The target is the exodeoxyribonuclease 7 small subunit from Pseudomonadota.

Target sequence: MPTAPFQTPASYEAALAELEQLVGQIESGQLPLEQLLSGYQRGAELLQFCRDKLQAVENQIKVLDEGVLKPWTQE

Starting minibinder sequence: SPNEGERIEEREERFSERIERLQGRIIRMIAEIESPKEKRRAIDEAERIFEAMDKASGAEWVKEGIRILRRMRAAL

This is the structural model for those sequences.
Amino acid sequence: MPTAPFQTPASYEAALAELEQLVGQIESGQLPLEQLLSGYQRGAELLQFCRDKLQAVENQIKVLDEGVLKPWTQE
Amino acid sequence: SPNEGERIEEREERFSERIERLQGRIIRMIAEIESPKEKRRAIDEAERIFEAMDKASGAEWVKEGIRILRRMRAAL
Repeated sequence: MPTAPFQTPASYEAALAELEQLVGQIESGQLPLEQLLSGYQRGAELLQFCRDKLQAVENQIKVLDEGVLKPWTQE
Repeated sequence: SPNEGERIEEREERFSERIERLQGRIIRMIAEIESPKEKRRAIDEAERIFEAMDKASGAEWVKEGIRILRRMRAAL
């Protein structure tokens, strides 16, 4: 079975929802080590996505504040 | 929009702390492996995954986790 690369969340809110669900599942169960490692990796990917989205929004606000209008160009 | 009384940065920090605790649990589970061969294999796999996370984030707590894994391997 091919290993899928990072699966991009549909939105910032979707990523937060997945993070909450993921962490809750891990904390409430006695998962084998392999699944904890997979969860760790997914959690890290989701956290990075959230940070990237926040940075993109902050950059968009800065562009508008400087009187330059640009279309949204990041996910 | 819901008002949780928290800024987005604070929510993100809370998630980061939970992932950091998960990292600690992973390290503890590896430390409890009795078979040296299985333990070494688990250390190698965890380090690979932690190093990928470090490359993506650069967070200090990830680097500390990697250092712990390396010390654990050296003690085998």

All structures and binding outcomes here are computational predictions, and none has been measured.

## Mutant 1

Q: What does Arg18His, in the binder's first helix, do?

A: The predicted effect is neutral. Arg18 forms salt bridges with the target's Glu20 and Glu27, whereas histidine simply rests against target Leu19, Glu20 and Val23. Binder Arg14 picks up a bridge to Glu20, which may compensate. The starting design remains the current lead.

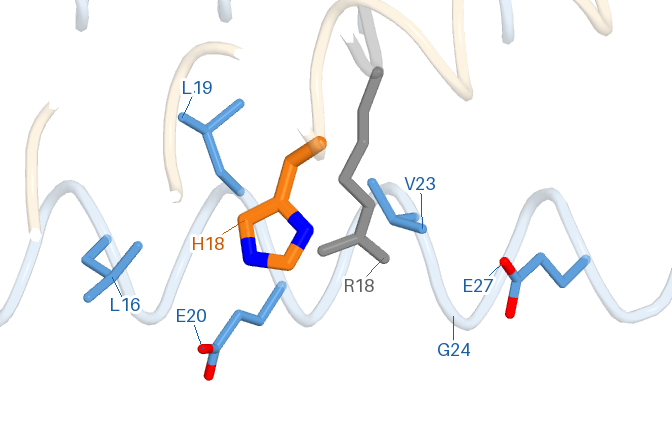
Arg18His near target Glu20, Val23 and Glu27, with the old side chain gray, the new one orange and target residues blue. Throughout, dashed lines are the polar contacts of just the one model drawn; the text goes by what most predictions agree on, which may be fewer bonds.

## Mutant 2

Q: How does Ile26Trp, further along that helix, fare?

A: Its predicted effect is strongly negative, and it is dropped. Binder Ile26 nestles among the target's Leu33, Leu36, Leu37 and Tyr40. The mutant cannot be placed reliably on the target, so crowding by the bulky ring is only a plausible explanation.

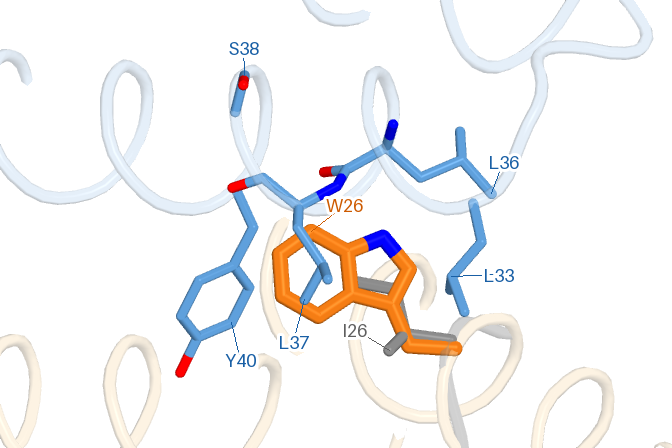
Ile26Trp overlaid on the earlier design's pose, beside target Leu33, Leu36, Leu37 and Tyr40.

## Mutant 3

Q: What happens when Leu22Val shortens a first-helix side chain?

A: The prediction hardly moves, and the current lead stays. Leucine reaches the target's Ile26, Leu36 and Tyr40, while valine keeps only Ile26, suggesting that this position has some packing to spare.

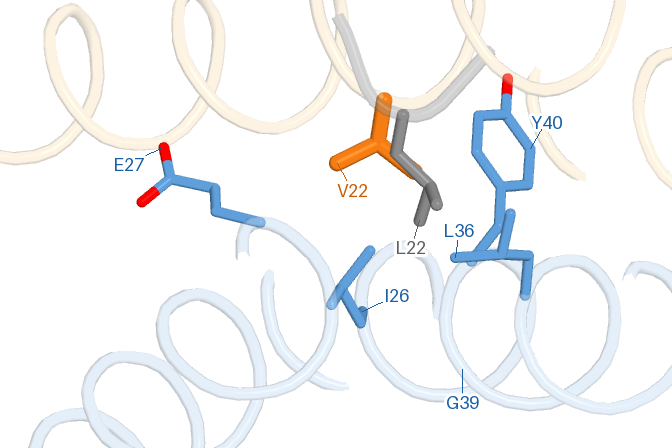
Leu22Val beside target Ile26, Leu36 and Tyr40.

## Mutant 4

Q: What comes of Gln23Val+Met53Phe, spanning the first and second helices?

A: The pair has a large negative predicted effect and is discarded. Binder Gln23 hydrogen-bonds to target Tyr40, and binder Met53 lies against target Tyr40 and Ala44. With no trustworthy model of the mutant complex, the cause could be the lost polar group, the rigid new ring, or both.

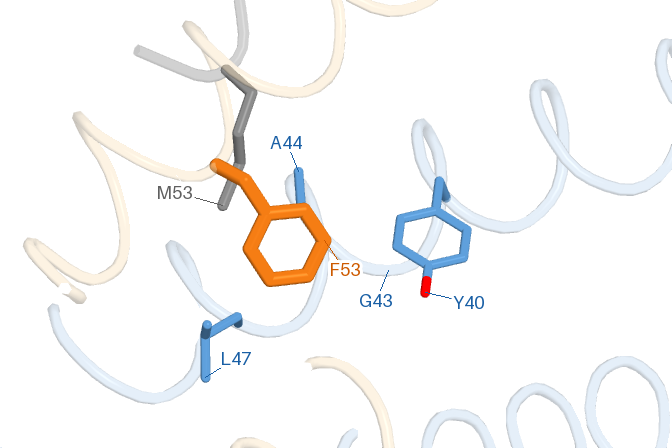
Met53Phe beside target Tyr40 and Ala44.

## Mutant 5

Q: Does Ser57Asn, in the loop after the second helix, matter?

A: Yes, the predicted effect is positive, and this mutant becomes the current lead. Serine only grazes the target's Gln48, and asparagine only grazes its Arg51, so the contacts do not explain the gain.

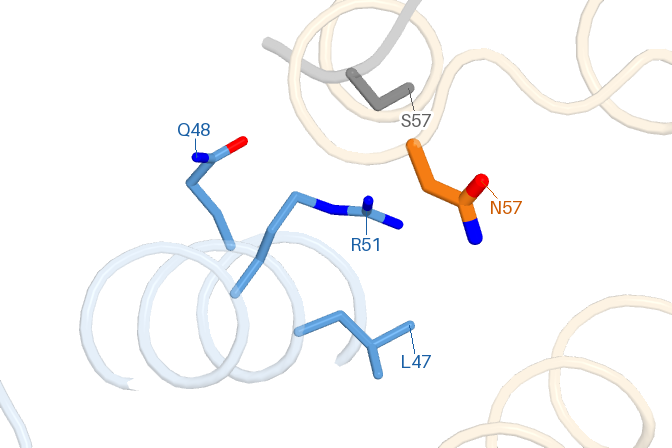
Ser57Asn near target Gln48 and Arg51.

## Mutant 6

Q: What follows when Glu12Leu removes a charge from the first helix?

A: A positive predicted effect follows, and Leu12 joins the current lead. Glu12 bridges to target Arg51 in the starting model, but only brushes the target once Asn57 is present. Leucine settles against target Leu47, Cys50 and Arg51, although binder Ile8 and Phe15 lose some packing. This largely nonpolar patch probably suits a hydrocarbon side chain.

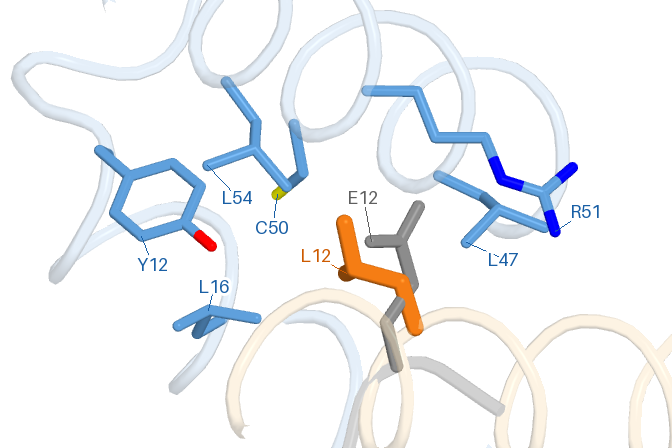
Glu12Leu among target Leu47, Cys50, Arg51 and Leu54.

## Mutant 7

Q: What if Asn57Ser now restores the original loop?

A: The predicted effect is negligible. Asparagine has no persistent target contact here, and serine merely skims target Gln48 and Arg51. The earlier benefit may depend on the surrounding sequence. The current lead keeps Asn57.

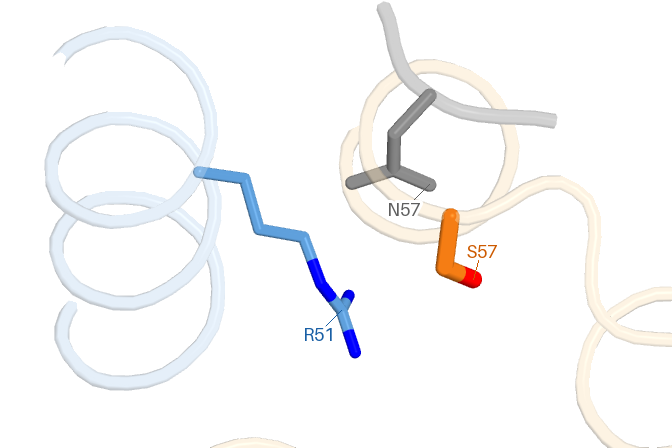
Asn57Ser near target Arg51, with the old binder overlaid on the new pose.

## Mutant 8

Q: How does the first helix take Ile8Pro+Ser16Asp?

A: The predicted effect is positive, and both edits enter the current lead. Binder position 8 shifts from target Tyr12 to Leu54, and Asp16 forms a salt bridge with target Arg51, which serine scarcely reached. Binder Ile19 loses its packing against target Gly43 and Leu47. The charge pair may help, and proline is often tolerated near a helix's start, but neither edit can be credited alone.

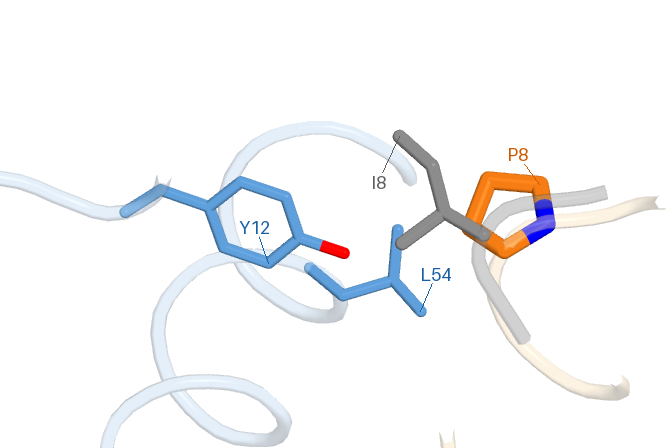
Ile8Pro beside target Tyr12 and Leu54.

## Mutant 9

Q: Where does Asp16Ser+Met53His take the design?

A: The predicted effect is positive, making this the current lead. Ser16 replaces the salt bridge to target Arg51 with a hydrogen bond. His53 preserves methionine's packing against target Tyr40 and Ala44 and adds a hydrogen bond to Tyr40, while binder Gln23 loses its own. Binder Ile19 also regains target Gly43 and Leu47. A polar ring plausibly suits the tyrosine, though the edits' contributions are not separated.

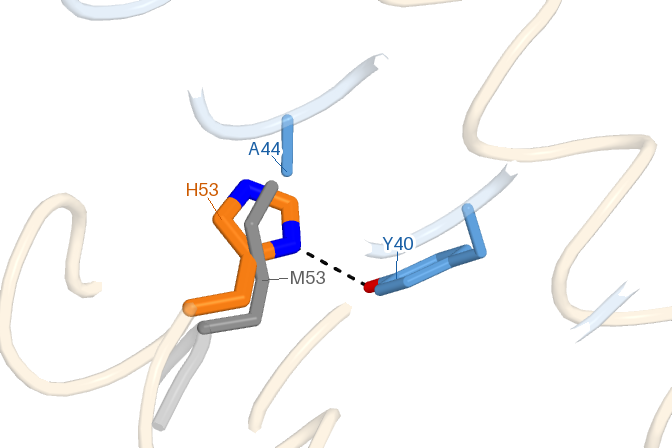
Met53His beside target Tyr40 and Ala44.

## Mutant 10

Q: What results from Phe15Val+Trp61Phe, in the first and third helices?

A: The predicted effect is negative, so neither edit is kept. Val15 retains phenylalanine's contacts with target Leu19 and Glu20 and adds Val23, while either ring at binder position 61 only grazes target Tyr40. Elsewhere, binder Pro8 and Arg11 find new partners, but Arg18 loses its bridge to target Glu20 and Asn57 its hydrogen bond to target Gln48. The smaller valine may shift how the helix sits.

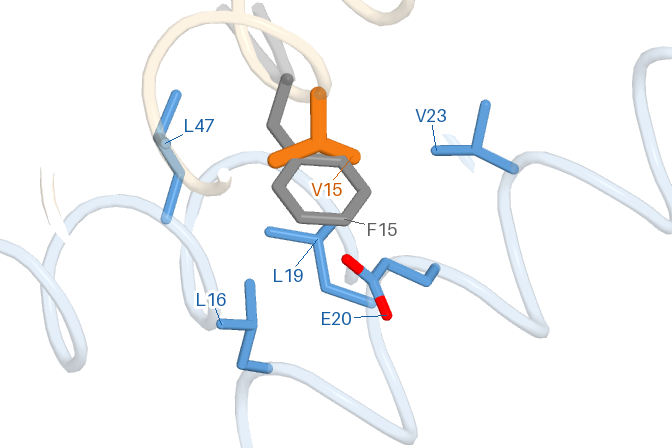
Phe15Val near target Leu19, Glu20 and Val23.

## Mutant 11

Q: How do the neighbouring edits Arg18Leu+Ile19Val fare?

A: Their predicted effect is strongly negative, and the current lead stands. Leu18 keeps contact with target Val23 but cannot bridge to Glu20 or Glu27. Val19 still meets target Gly43 but loses Tyr40 and Leu47. Because Arg18His gave up the same bridges harmlessly, the likelier causes are the shorter side chain at 19 or the lack of a replacement bridge.

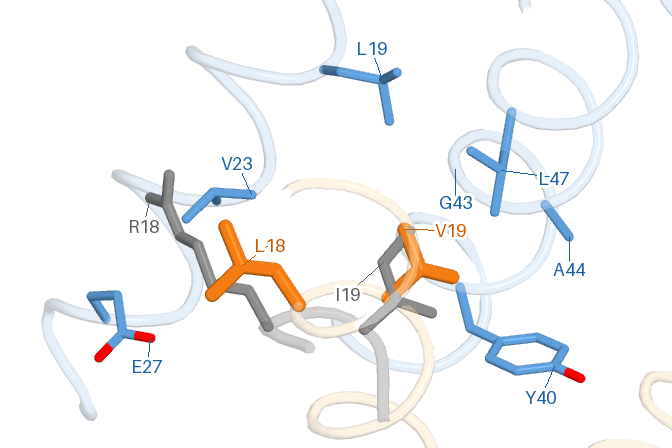
Arg18Leu+Ile19Val near target Val23, Glu27, Tyr40, Gly43 and Leu47.

## Mutant 12

Q: What does Leu22Ile+Asn57Ser change?

A: In predicted binding, very little, and it is not carried forward. Isoleucine covers the same target residues as leucine: Ile26, Leu36 and Tyr40. The hydrogen bonds from binder positions 57 and 16 to target Gln48 and Arg51 disappear, suggesting that neither is essential.

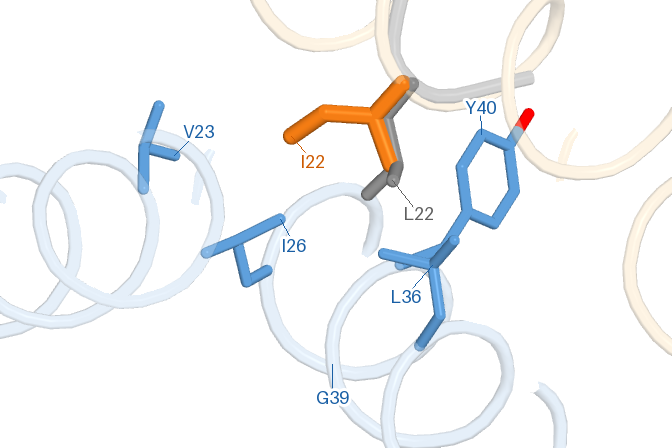
Leu22Ile beside target Ile26, Leu36 and Tyr40.

## Mutant 13

Q: Does Arg21Val, in the first helix, make a difference?

A: The predicted effect is neutral, so Arg21 stays. Neither side chain holds a lasting contact with the target. Binder Arg25 loses a hydrogen bond to the backbone of target Gly29 at no evident cost.

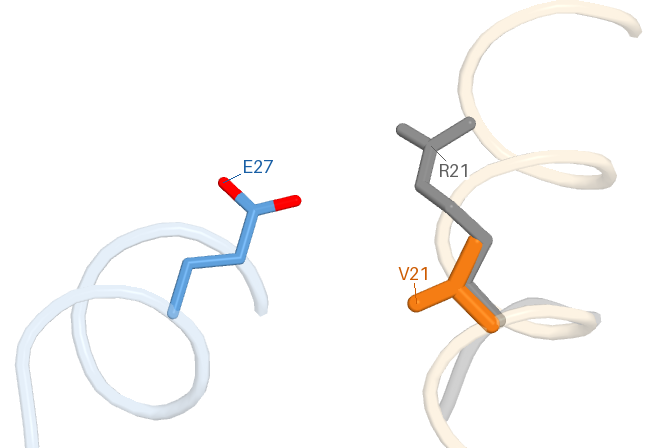
Arg21Val with target Glu27.

## Mutant 14

Q: What is the effect of Ile19Leu+His53Gln?

A: The prediction is about level, leaving the current lead in place. Leu19 keeps isoleucine's partners and adds target Ala44, while Gln53 reproduces histidine's packing and its hydrogen bond to target Tyr40. Binder Leu22 and Met29 lose some contact, but the edited positions appear to do their old jobs.

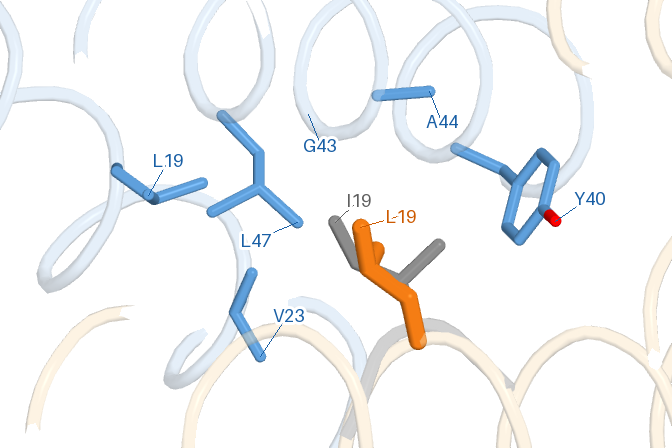
Ile19Leu among target Tyr40, Gly43, Ala44 and Leu47.

## Mutant 15

Q: What happens when Ile19Leu+Leu22Ile exchanges two isomers?

A: The exchange has no appreciable predicted effect and is not adopted. Both positions retain their target partners, including Tyr40. Binder Glu13 gains a salt bridge to target Arg51 as Ser16 loses its hydrogen bond there. Size and nonpolar character seem to matter more here than branching.

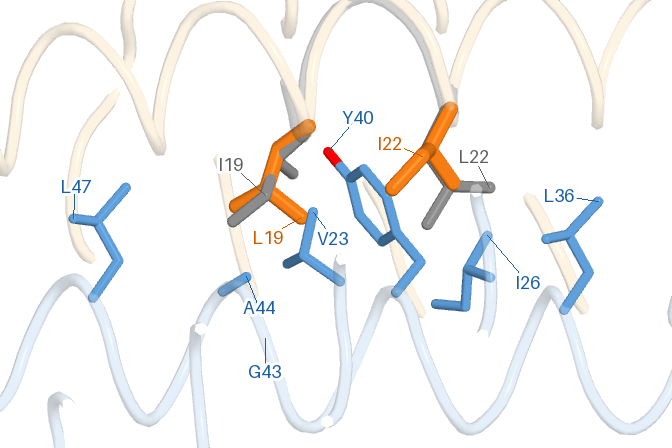
Ile19Leu+Leu22Ile near target Ile26, Leu36, Tyr40 and Leu47.

## Mutant 16

Q: How does Arg21Asn compare with the current lead?

A: Its predicted effect is neutral, and it is set aside. Like arginine, asparagine makes no sustained target contact, consistent with a position outside the interface.

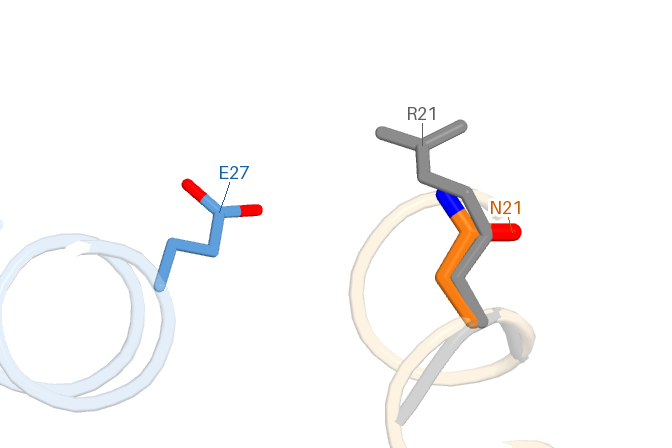
Arg21Asn with target Glu27.

## Mutant 17

Q: What does Trp61Phe do by itself?

A: The prediction is essentially unchanged, and Trp61 stays. Either ring makes only glancing contact with target Tyr40. This points to Phe15Val, alone or in combination, as the source of the loss in mutant 10.

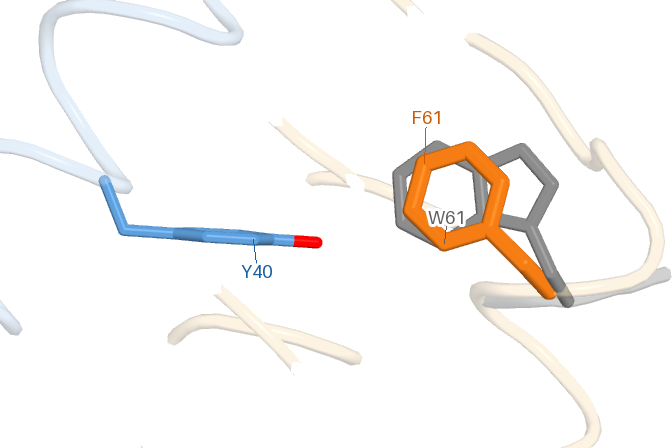
Trp61Phe near target Tyr40.

## What the predictions favor

The best design overall carries Ile8Pro+Glu12Leu+Met53His+Ser57Asn, with a large positive predicted effect relative to the start.

Final sequence: SPNEGERPEERLERFSERIERLQGRIIRMIAEIESPKEKRRAIDEAERIFEAHDKANGAEWVKEGIRILRRMRAAL

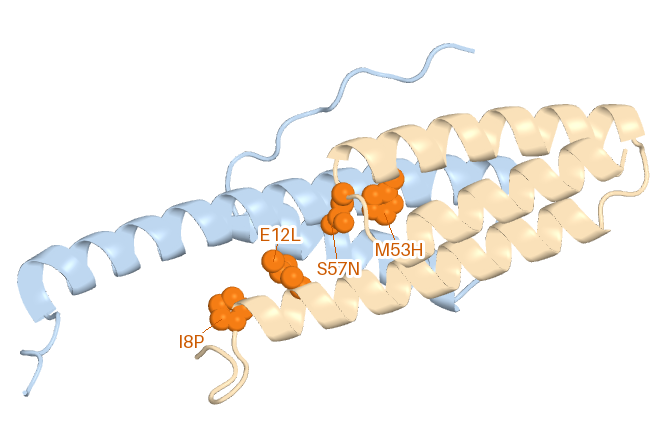
The final complex, with the target pale blue, the binder pale orange and side chains that differ from the start as orange spheres.

The predictions favor a nonpolar stripe along the binder's first helix. It includes leucine at 12 against target Leu47 and Cys50, phenylalanine at 15 against target Leu19, isoleucine or leucine at 19 against target Tyr40 and Leu47, and isoleucine at 26 against target Leu36, Leu37 and Tyr40. Binder position 22 accepts leucine, isoleucine or valine.

Target Tyr40 is the hub, and binder position 53 appears to suit a side chain that both packs against it and hydrogen-bonds to it, such as histidine or glutamine. A positive binder charge near target Glu20 may also help. Binder positions 21 and 61 tolerate the replacements tried, the benefit of Asn57 seems to depend on context, and that of Pro8 is never isolated.

The predictions disfavor tryptophan at binder position 26 and probably valine at 15, along with Gln23Val+Met53Phe and Arg18Leu+Ile19Val, both of which alter side chains that surround the target's Tyr40.